Side-chain changes in a minibinder against a bacterial diguanylate cyclase

The target was a diguanylate cyclase from a Pseudomonadota bacterium, an enzyme of the family that makes the signalling molecule cyclic di-GMP. Its site combined a hydrophobic helical surface, a bordering rim of polar and charged residues, and the N-terminal loop.

Target sequence: MGIFGTPRTQVGANVNQGENAPAGFEFGERQDLNGPLPVGDNLVEMVQWLESARNKVAEGNVNCCVVVCAPNPIEGAALELAVGEIADRFASSLRSYDKIYRHGRDKLLVALPHVKPEEAPNVMQRLHDIVERMPFKMPGSGLDLSVTVSLGGAMMEGSEVQELINMADRAMEAGRLSGNRTCIWSPDLA

Starting binder, a helical protein of 66 residues: MRARARSAAARRREISLFLFVYRLLRDYPKDNPDDPYTIKAKARLEELYESFSPSTQREFIRLLAQ

A model of the two together, with the target as the first chain:
Amino acid sequence: MGIFGTPRTQVGANVNQGENAPAGFEFGERQDLNGPLPVGDNLVEMVQWLESARNKVAEGNVNCCVVVCAPNPIEGAALELAVGEIADRFASSLRSYDKIYRHGRDKLLVALPHVKPEEAPNVMQRLHDIVERMPFKMPGSGLDLSVTVSLGGAMMEGSEVQELINMADRAMEAGRLSGNRTCIWSPDLA
Amino acid sequence: MRARARSAAARRREISLFLFVYRLLRDYPKDNPDDPYTIKAKARLEELYESFSPSTQREFIRLLAQ
């Protein structure tokens, strides 16, 4: 029995577990890309990368901002399409050492190595504007889809990954509620 | 030897992170239990659990029961 109560699946597990290397690229290193950034779609991989990044930040005098992004409500099935289209637009606009992951069905997480606290608001505003400025083309229908996003940012400053994700998520909701669309976590938001 | 000590500490933190992920996936999604994102994440977590030593597996289950 697996830990979720499913029948055990045979897995070819010749992995080098003793090296402690999670899947993915090193923090802040440029990648040889043949196009836009890949959009990660696995929660475990996202959490593993964030823990590796947090360790690098804790070891050195470097910065990383984590941003949670959610589209403002739209009808039905268009939500998942909108998340996918937003992710593609971000992946084409981000730096080669940035990271982007799906965060469930309806949100995205973007990690921004080497972004200082004073720089984070401007980066988030750029991400907001990229989405708002130009509608998305709907395949097959000919309709344009106009969406906006809310973004919440949190700096890696010693918090555990669970807390960091929650902080960014709550900043995103605070920005949405106040109408500002972008918001950086601070203890005053608690 | 020093790398091994750091690996043990890294392993304990990894267990904590995977408990966090496990609890999220156990409770999600309430309106779409066959969501492909959730299925893929569960499969990855099962794979990692199977790669743990028996003692690490027992520790994970023990902490989960709390």

Initially, the binder's first helix lay across target L43, V47 and V161, while its second reached target I3, F4, V44 and R102. All structures and outcomes described here were computed rather than measured, and real binding may differ. Each design mutated the running best, at first the starting binder, and was compared with it.

Introduced into the running best, N32D, Y37I and A41G produced a large predicted loss in binding. Binder Y37, in the second helix, had rested against target D41, L43, R102 and G104 and hydrogen-bonded to the backbone of the last two, whereas N32 and A41 only grazed the target. Isoleucine lacks tyrosine's reach and hydroxyl, but the variant could not be placed reliably, and no single mutation could be blamed.

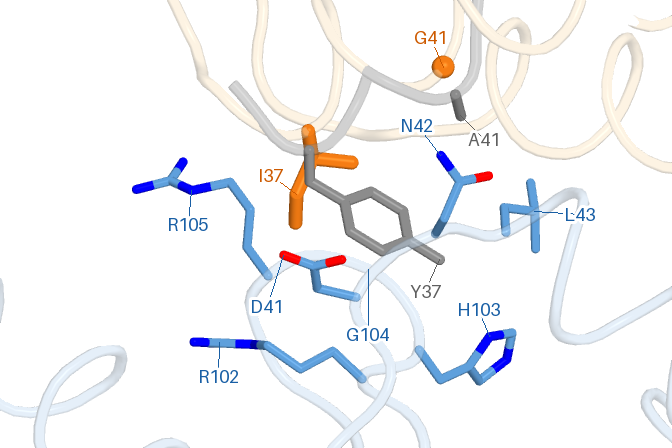
Y37I and A41G overlaid on the earlier pose near target D41, L43, R102 and G104, with old side chains gray, new ones orange and target residues blue. The close-ups each come from a single predicted structure, whose polar contacts are dashed; only those that persist from model to model count as bonds in the text.

The Y37T variant was predicted to lose much of its affinity, and its position on the target became uncertain. This isolated the tyrosine. Threonine keeps a hydroxyl but is probably too short to reach the backbone of target R102 and G104 or to cover the surface the ring had occupied.

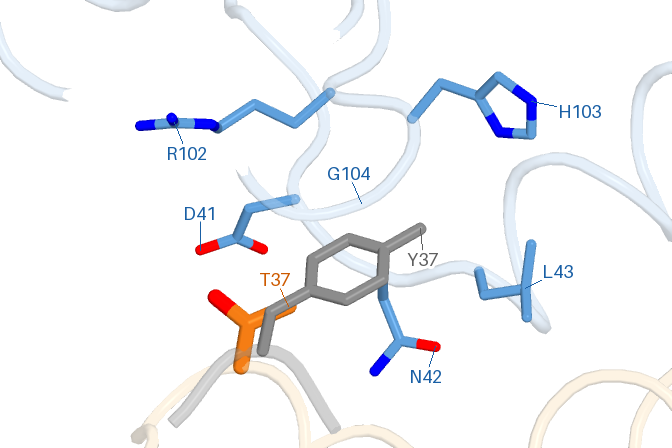
Y37T overlaid on the earlier pose beside target D41, L43, R102 and G104.

For R6A, the prediction was that binding held steady. Neither arginine nor alanine in this N-terminal binder loop made lasting contact with the target. A salt bridge from binder R13 to target E160 disappeared without evident cost, and the starting binder was retained.

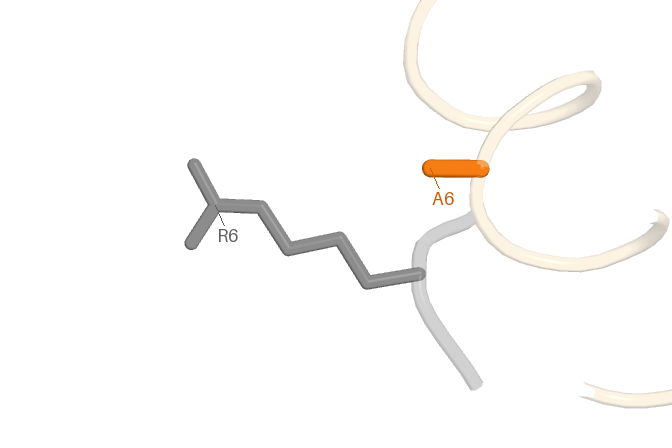
R6A with the old binder overlaid on the new pose, and no target residue near enough to draw.

When R11N, N32D and E46P were introduced together, modelled binding was greatly weakened, and no reliable placement emerged. Binder R11 and N32 had little or no contact, but E46 lay along target G2, I3 and F4 and hydrogen-bonded to that loop's backbone. Proline would remove the carboxylate and could distort the second helix, making it a plausible though unisolated cause.

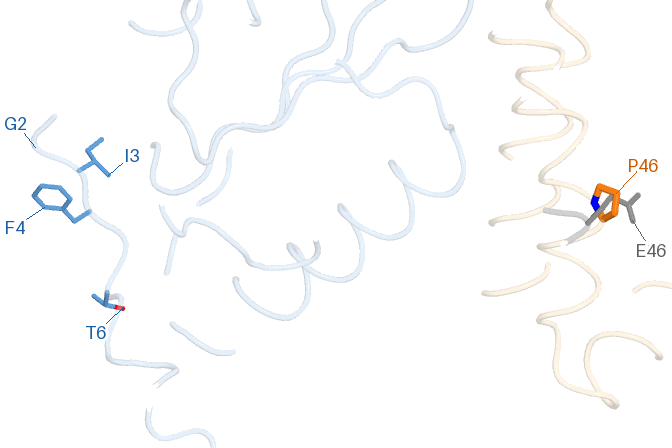
E46P beside target G2, I3, F4 and T6.

On its own, L45Q produced a large loss in predicted binding. Binder L45, in the second helix, had nestled among target I3, F4 and V44. The variant's arrangement was uncertain, but a polar amide would presumably give up water there without finding hydrogen-bond partners among these side chains.

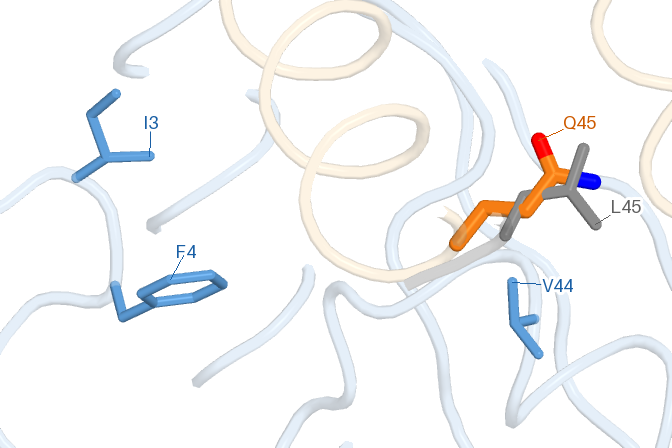
L45Q beside target I3, F4 and V44.

The L45D variant was likewise expected to lose much of its affinity, and it too lacked a dependable placement. Aspartate would bring a shorter, charged side chain to the same hydrophobic cluster. Together, the two substitutions suggested that this position needed nonpolar bulk.

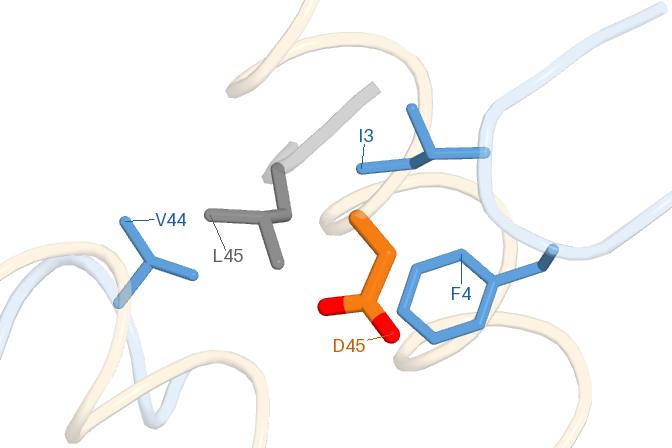
L45D overlaid on the earlier pose beside target I3, F4 and V44.

With V21Y, computed binding deteriorated sharply. Binder V21, in the first helix, had fitted against target L43 and V47. No trustworthy complex was obtained, but the much larger tyrosine probably could not be accommodated between the closely apposed helices.

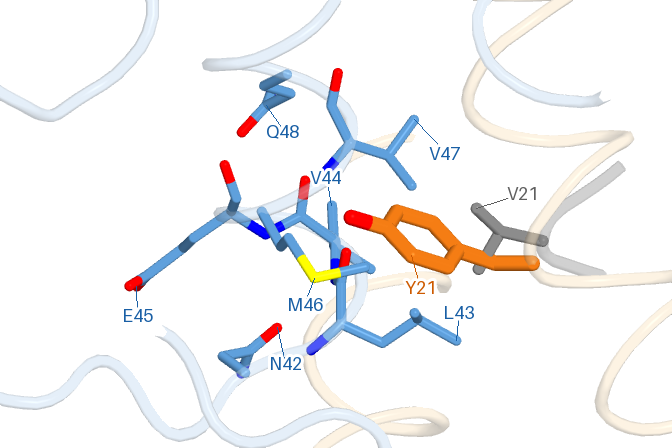
V21Y overlaid on the earlier pose beside target L43, V44, V47 and Q48.

When R4T, D35E and S51D were introduced, predicted binding was weakened and the binder's position became doubtful. Binder R4 had no lasting contact, S51 only brushed target Q17, and the loop residue D35 lay against target R105 near the like-charged E80. A longer acid might have increased that repulsion, but the contacts did not settle the cause. The starting binder remained the running best.

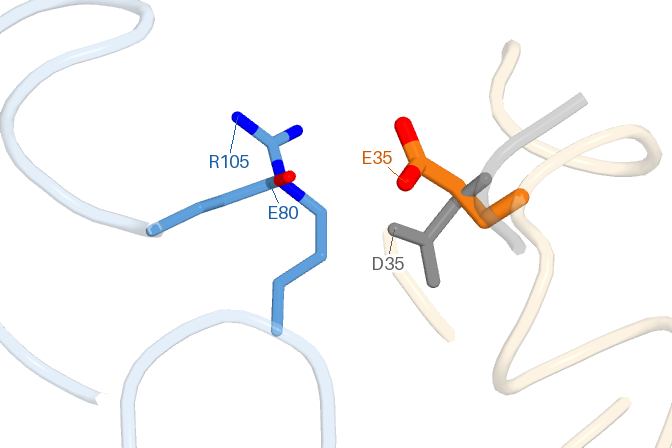
D35E near target E80 and R105.

Introduced together, V21T, D27Q and R44Q produced a large predicted gain in binding, and the binder shifted on the target. Binder T21, similar in size to valine, kept target L43 and V47 and added V44. Q27 came within light contact of target Q162 and N166, where aspartate had made none. R44 had lain on target N42 and V44, whereas Q44 kept N42 and hydrogen-bonded to the backbone of L43.

In the shifted complex, binder Y28 met target L43 and hydrogen-bonded to H103, although some contacts of binder Y37, K40 and L45 were lost. Neutral amides may have suited the polar rim, but the gain belonged to the set, and all three mutations were carried forward.

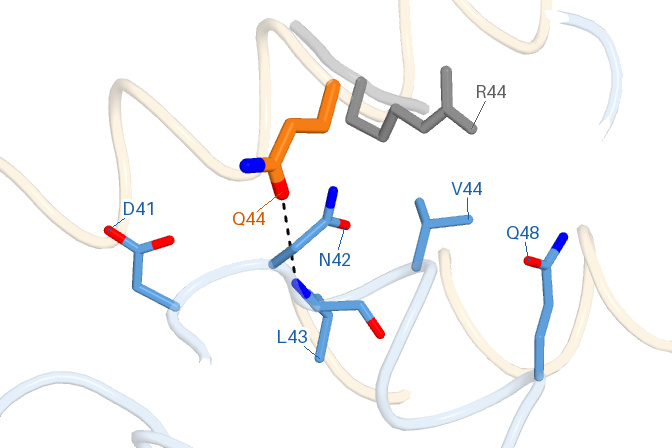
R44Q beside target D41, N42, L43 and V44.

The F20T variant was predicted to gain substantially in affinity. Binder F20, in the first helix, had rested on target E160 and Q162, whereas threonine contacted V47, V161 and Q162. The smaller, branched side chain probably let the helix settle against the two valines. Binder Q27 also gained a hydrogen bond to target N166, P29 reached R105 and Y37 reached E80, while L24 and L25 left target L43. This design became the running best.

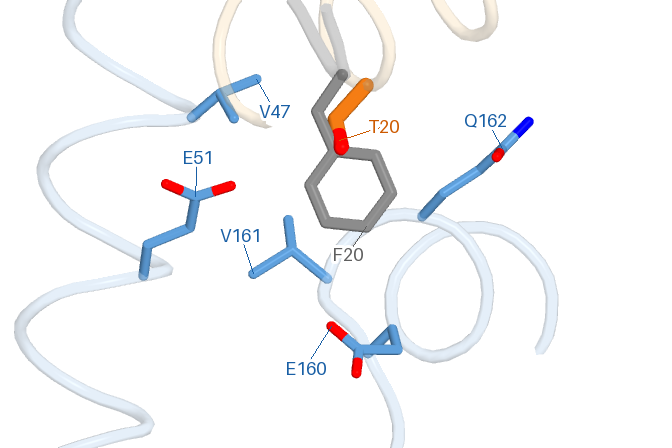
F20T beside target V47, E160, V161 and Q162.

For I15V, L24I and Y37T together, predicted binding deteriorated markedly. Binder position 15 stayed clear of the target, and I24 kept leucine's contact with target I165 while adding Q162. Y37 had by now been hydrogen-bonding to target E80 and R102 and lying against G104 and R105, but threonine retained only G104. Given the earlier result for Y37T alone, it was the likeliest cause.

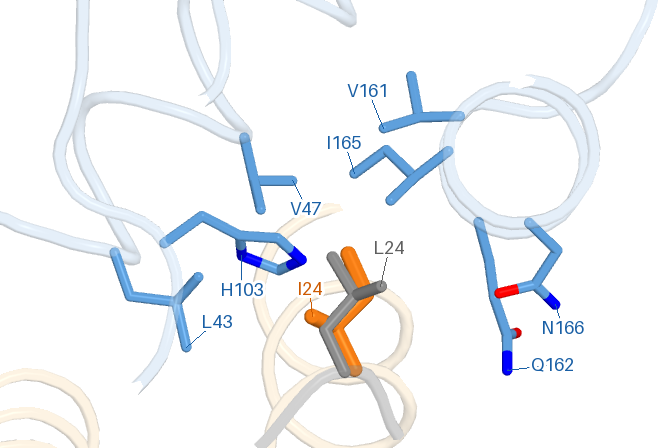
L24I beside target Q162, I165 and neighbouring residues.

When Y22F was introduced, modelled binding was left essentially unchanged. Binder Y22, in the first helix, touched target F4, while phenylalanine made no persistent contact. The tyrosine's initial hydrogen bond to the backbone of target I3 was already absent, which may explain why its hydroxyl was dispensable. The mutation was not kept.

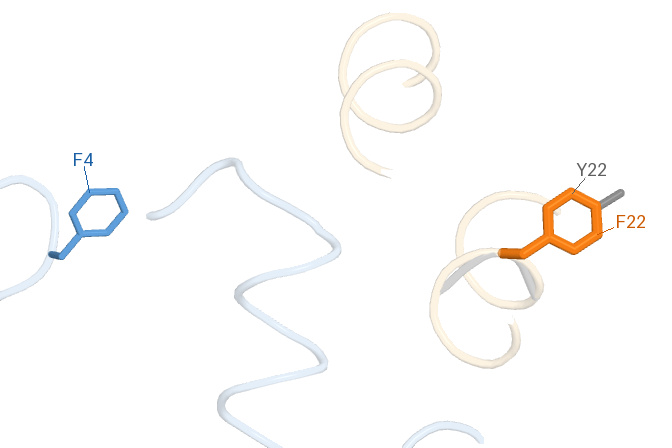
Y22F near target F4.

Introduced alone, N32D produced no net change in predicted binding and was not retained. Both side chains in this binder loop only skimmed target R105, so the new negative charge apparently found no useful pairing. This hinted that N32D had not driven the earlier losses, although the background now differed.

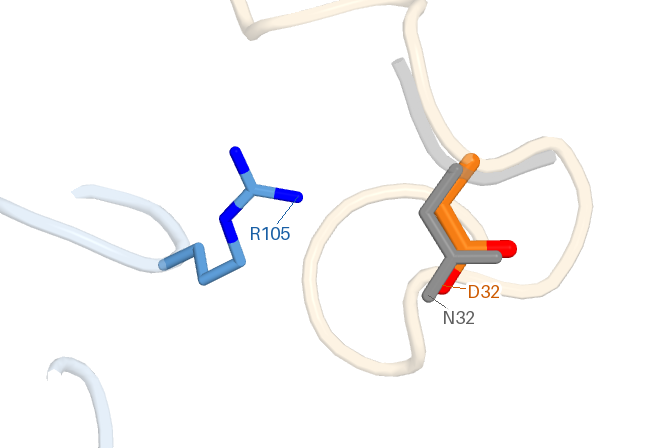
N32D near target R105.

The S16K variant was expected to keep the affinity of the running best and was set aside. Binder S16, in the first helix, had just reached target E51. Lysine formed salt bridges with target E51 and E160 but also approached the positive R54. That repulsion, with competition from water, may have cancelled the benefit.

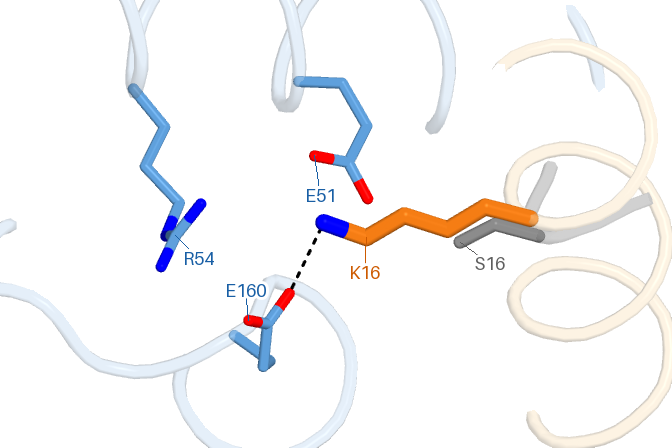
S16K beside target E51, R54 and E160.

With A3N, S16K and A41G combined, computed binding held steady. Binder position 3 remained away from the target, and K16 repeated its mixed charge interactions. Glycine gave up the contact of binder A41 with target L43, which binder Y28 also lost and L25 regained. These exchanges may have balanced, and none of the mutations was kept.

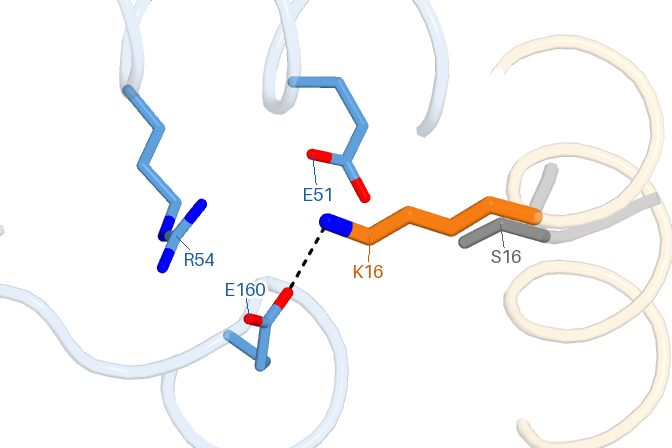
S16K in the combined variant, beside target E51, R54 and E160.

When T20H was introduced, predicted binding was greatly weakened. Histidine hydrogen-bonded to target E51 but lost threonine's contacts with V47, V161 and Q162. Like the original phenylalanine, its ring was probably too bulky to sit against the valines, and the hydrogen bond did not compensate.

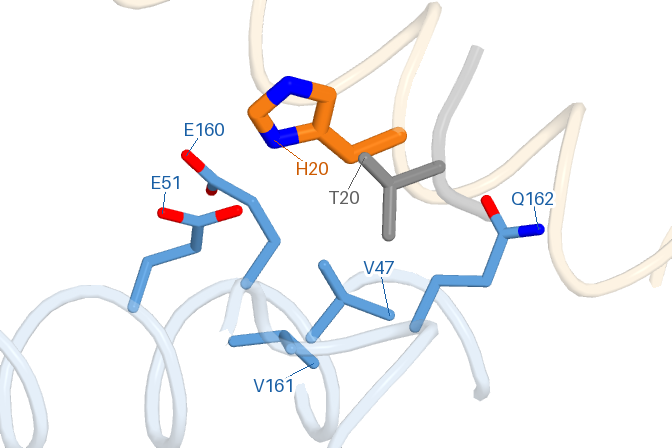
T20H beside target V47, E51, V161 and Q162.

The best design overall therefore carried F20T, V21T, D27Q and R44Q. It was predicted to bind far better than the starting binder, with a confidently modelled interface.

Final binder sequence: MRARARSAAARRREISLFLTTYRLLRQYPKDNPDDPYTIKAKAQLEELYESFSPSTQREFIRLLAQ

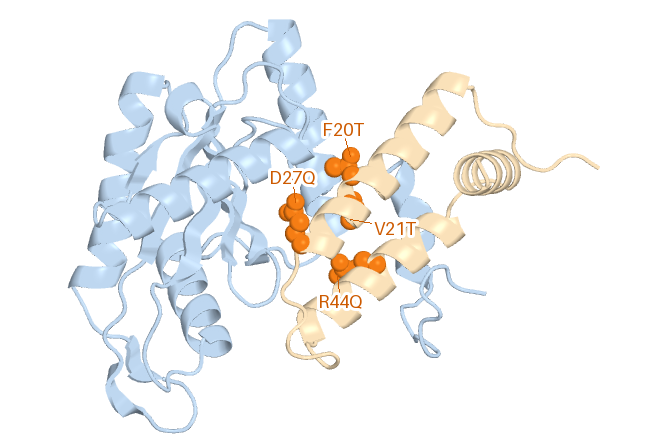
The whole final complex, with the target pale blue, the binder pale orange and side chains differing from the start as orange spheres.

The predictions favored compact side chains where the binder's first helix crossed the target's hydrophobic surface: threonine at position 20 against target V47 and V161, and a valine-sized residue at 21 against L43 and V44. In the second helix, they favored tyrosine at 37, reaching target E80 and R102, and leucine at 45 against F4 and V44. Binder Q27, Y28, Q44 and E46 supplied hydrogen bonds to target N166, H103, the D41 and L43 backbone, and the N-terminal loop, respectively, though their individual contributions were not isolated.

The predictions disfavored rings at binder positions 20 and 21, short replacements at 37, polar or charged residues at 45, and possibly proline at 46. Added charge at 16 or 32 brought no expected benefit, suggesting that close fit and well-placed hydrogen bonds mattered more to this target than extra charges at the rim.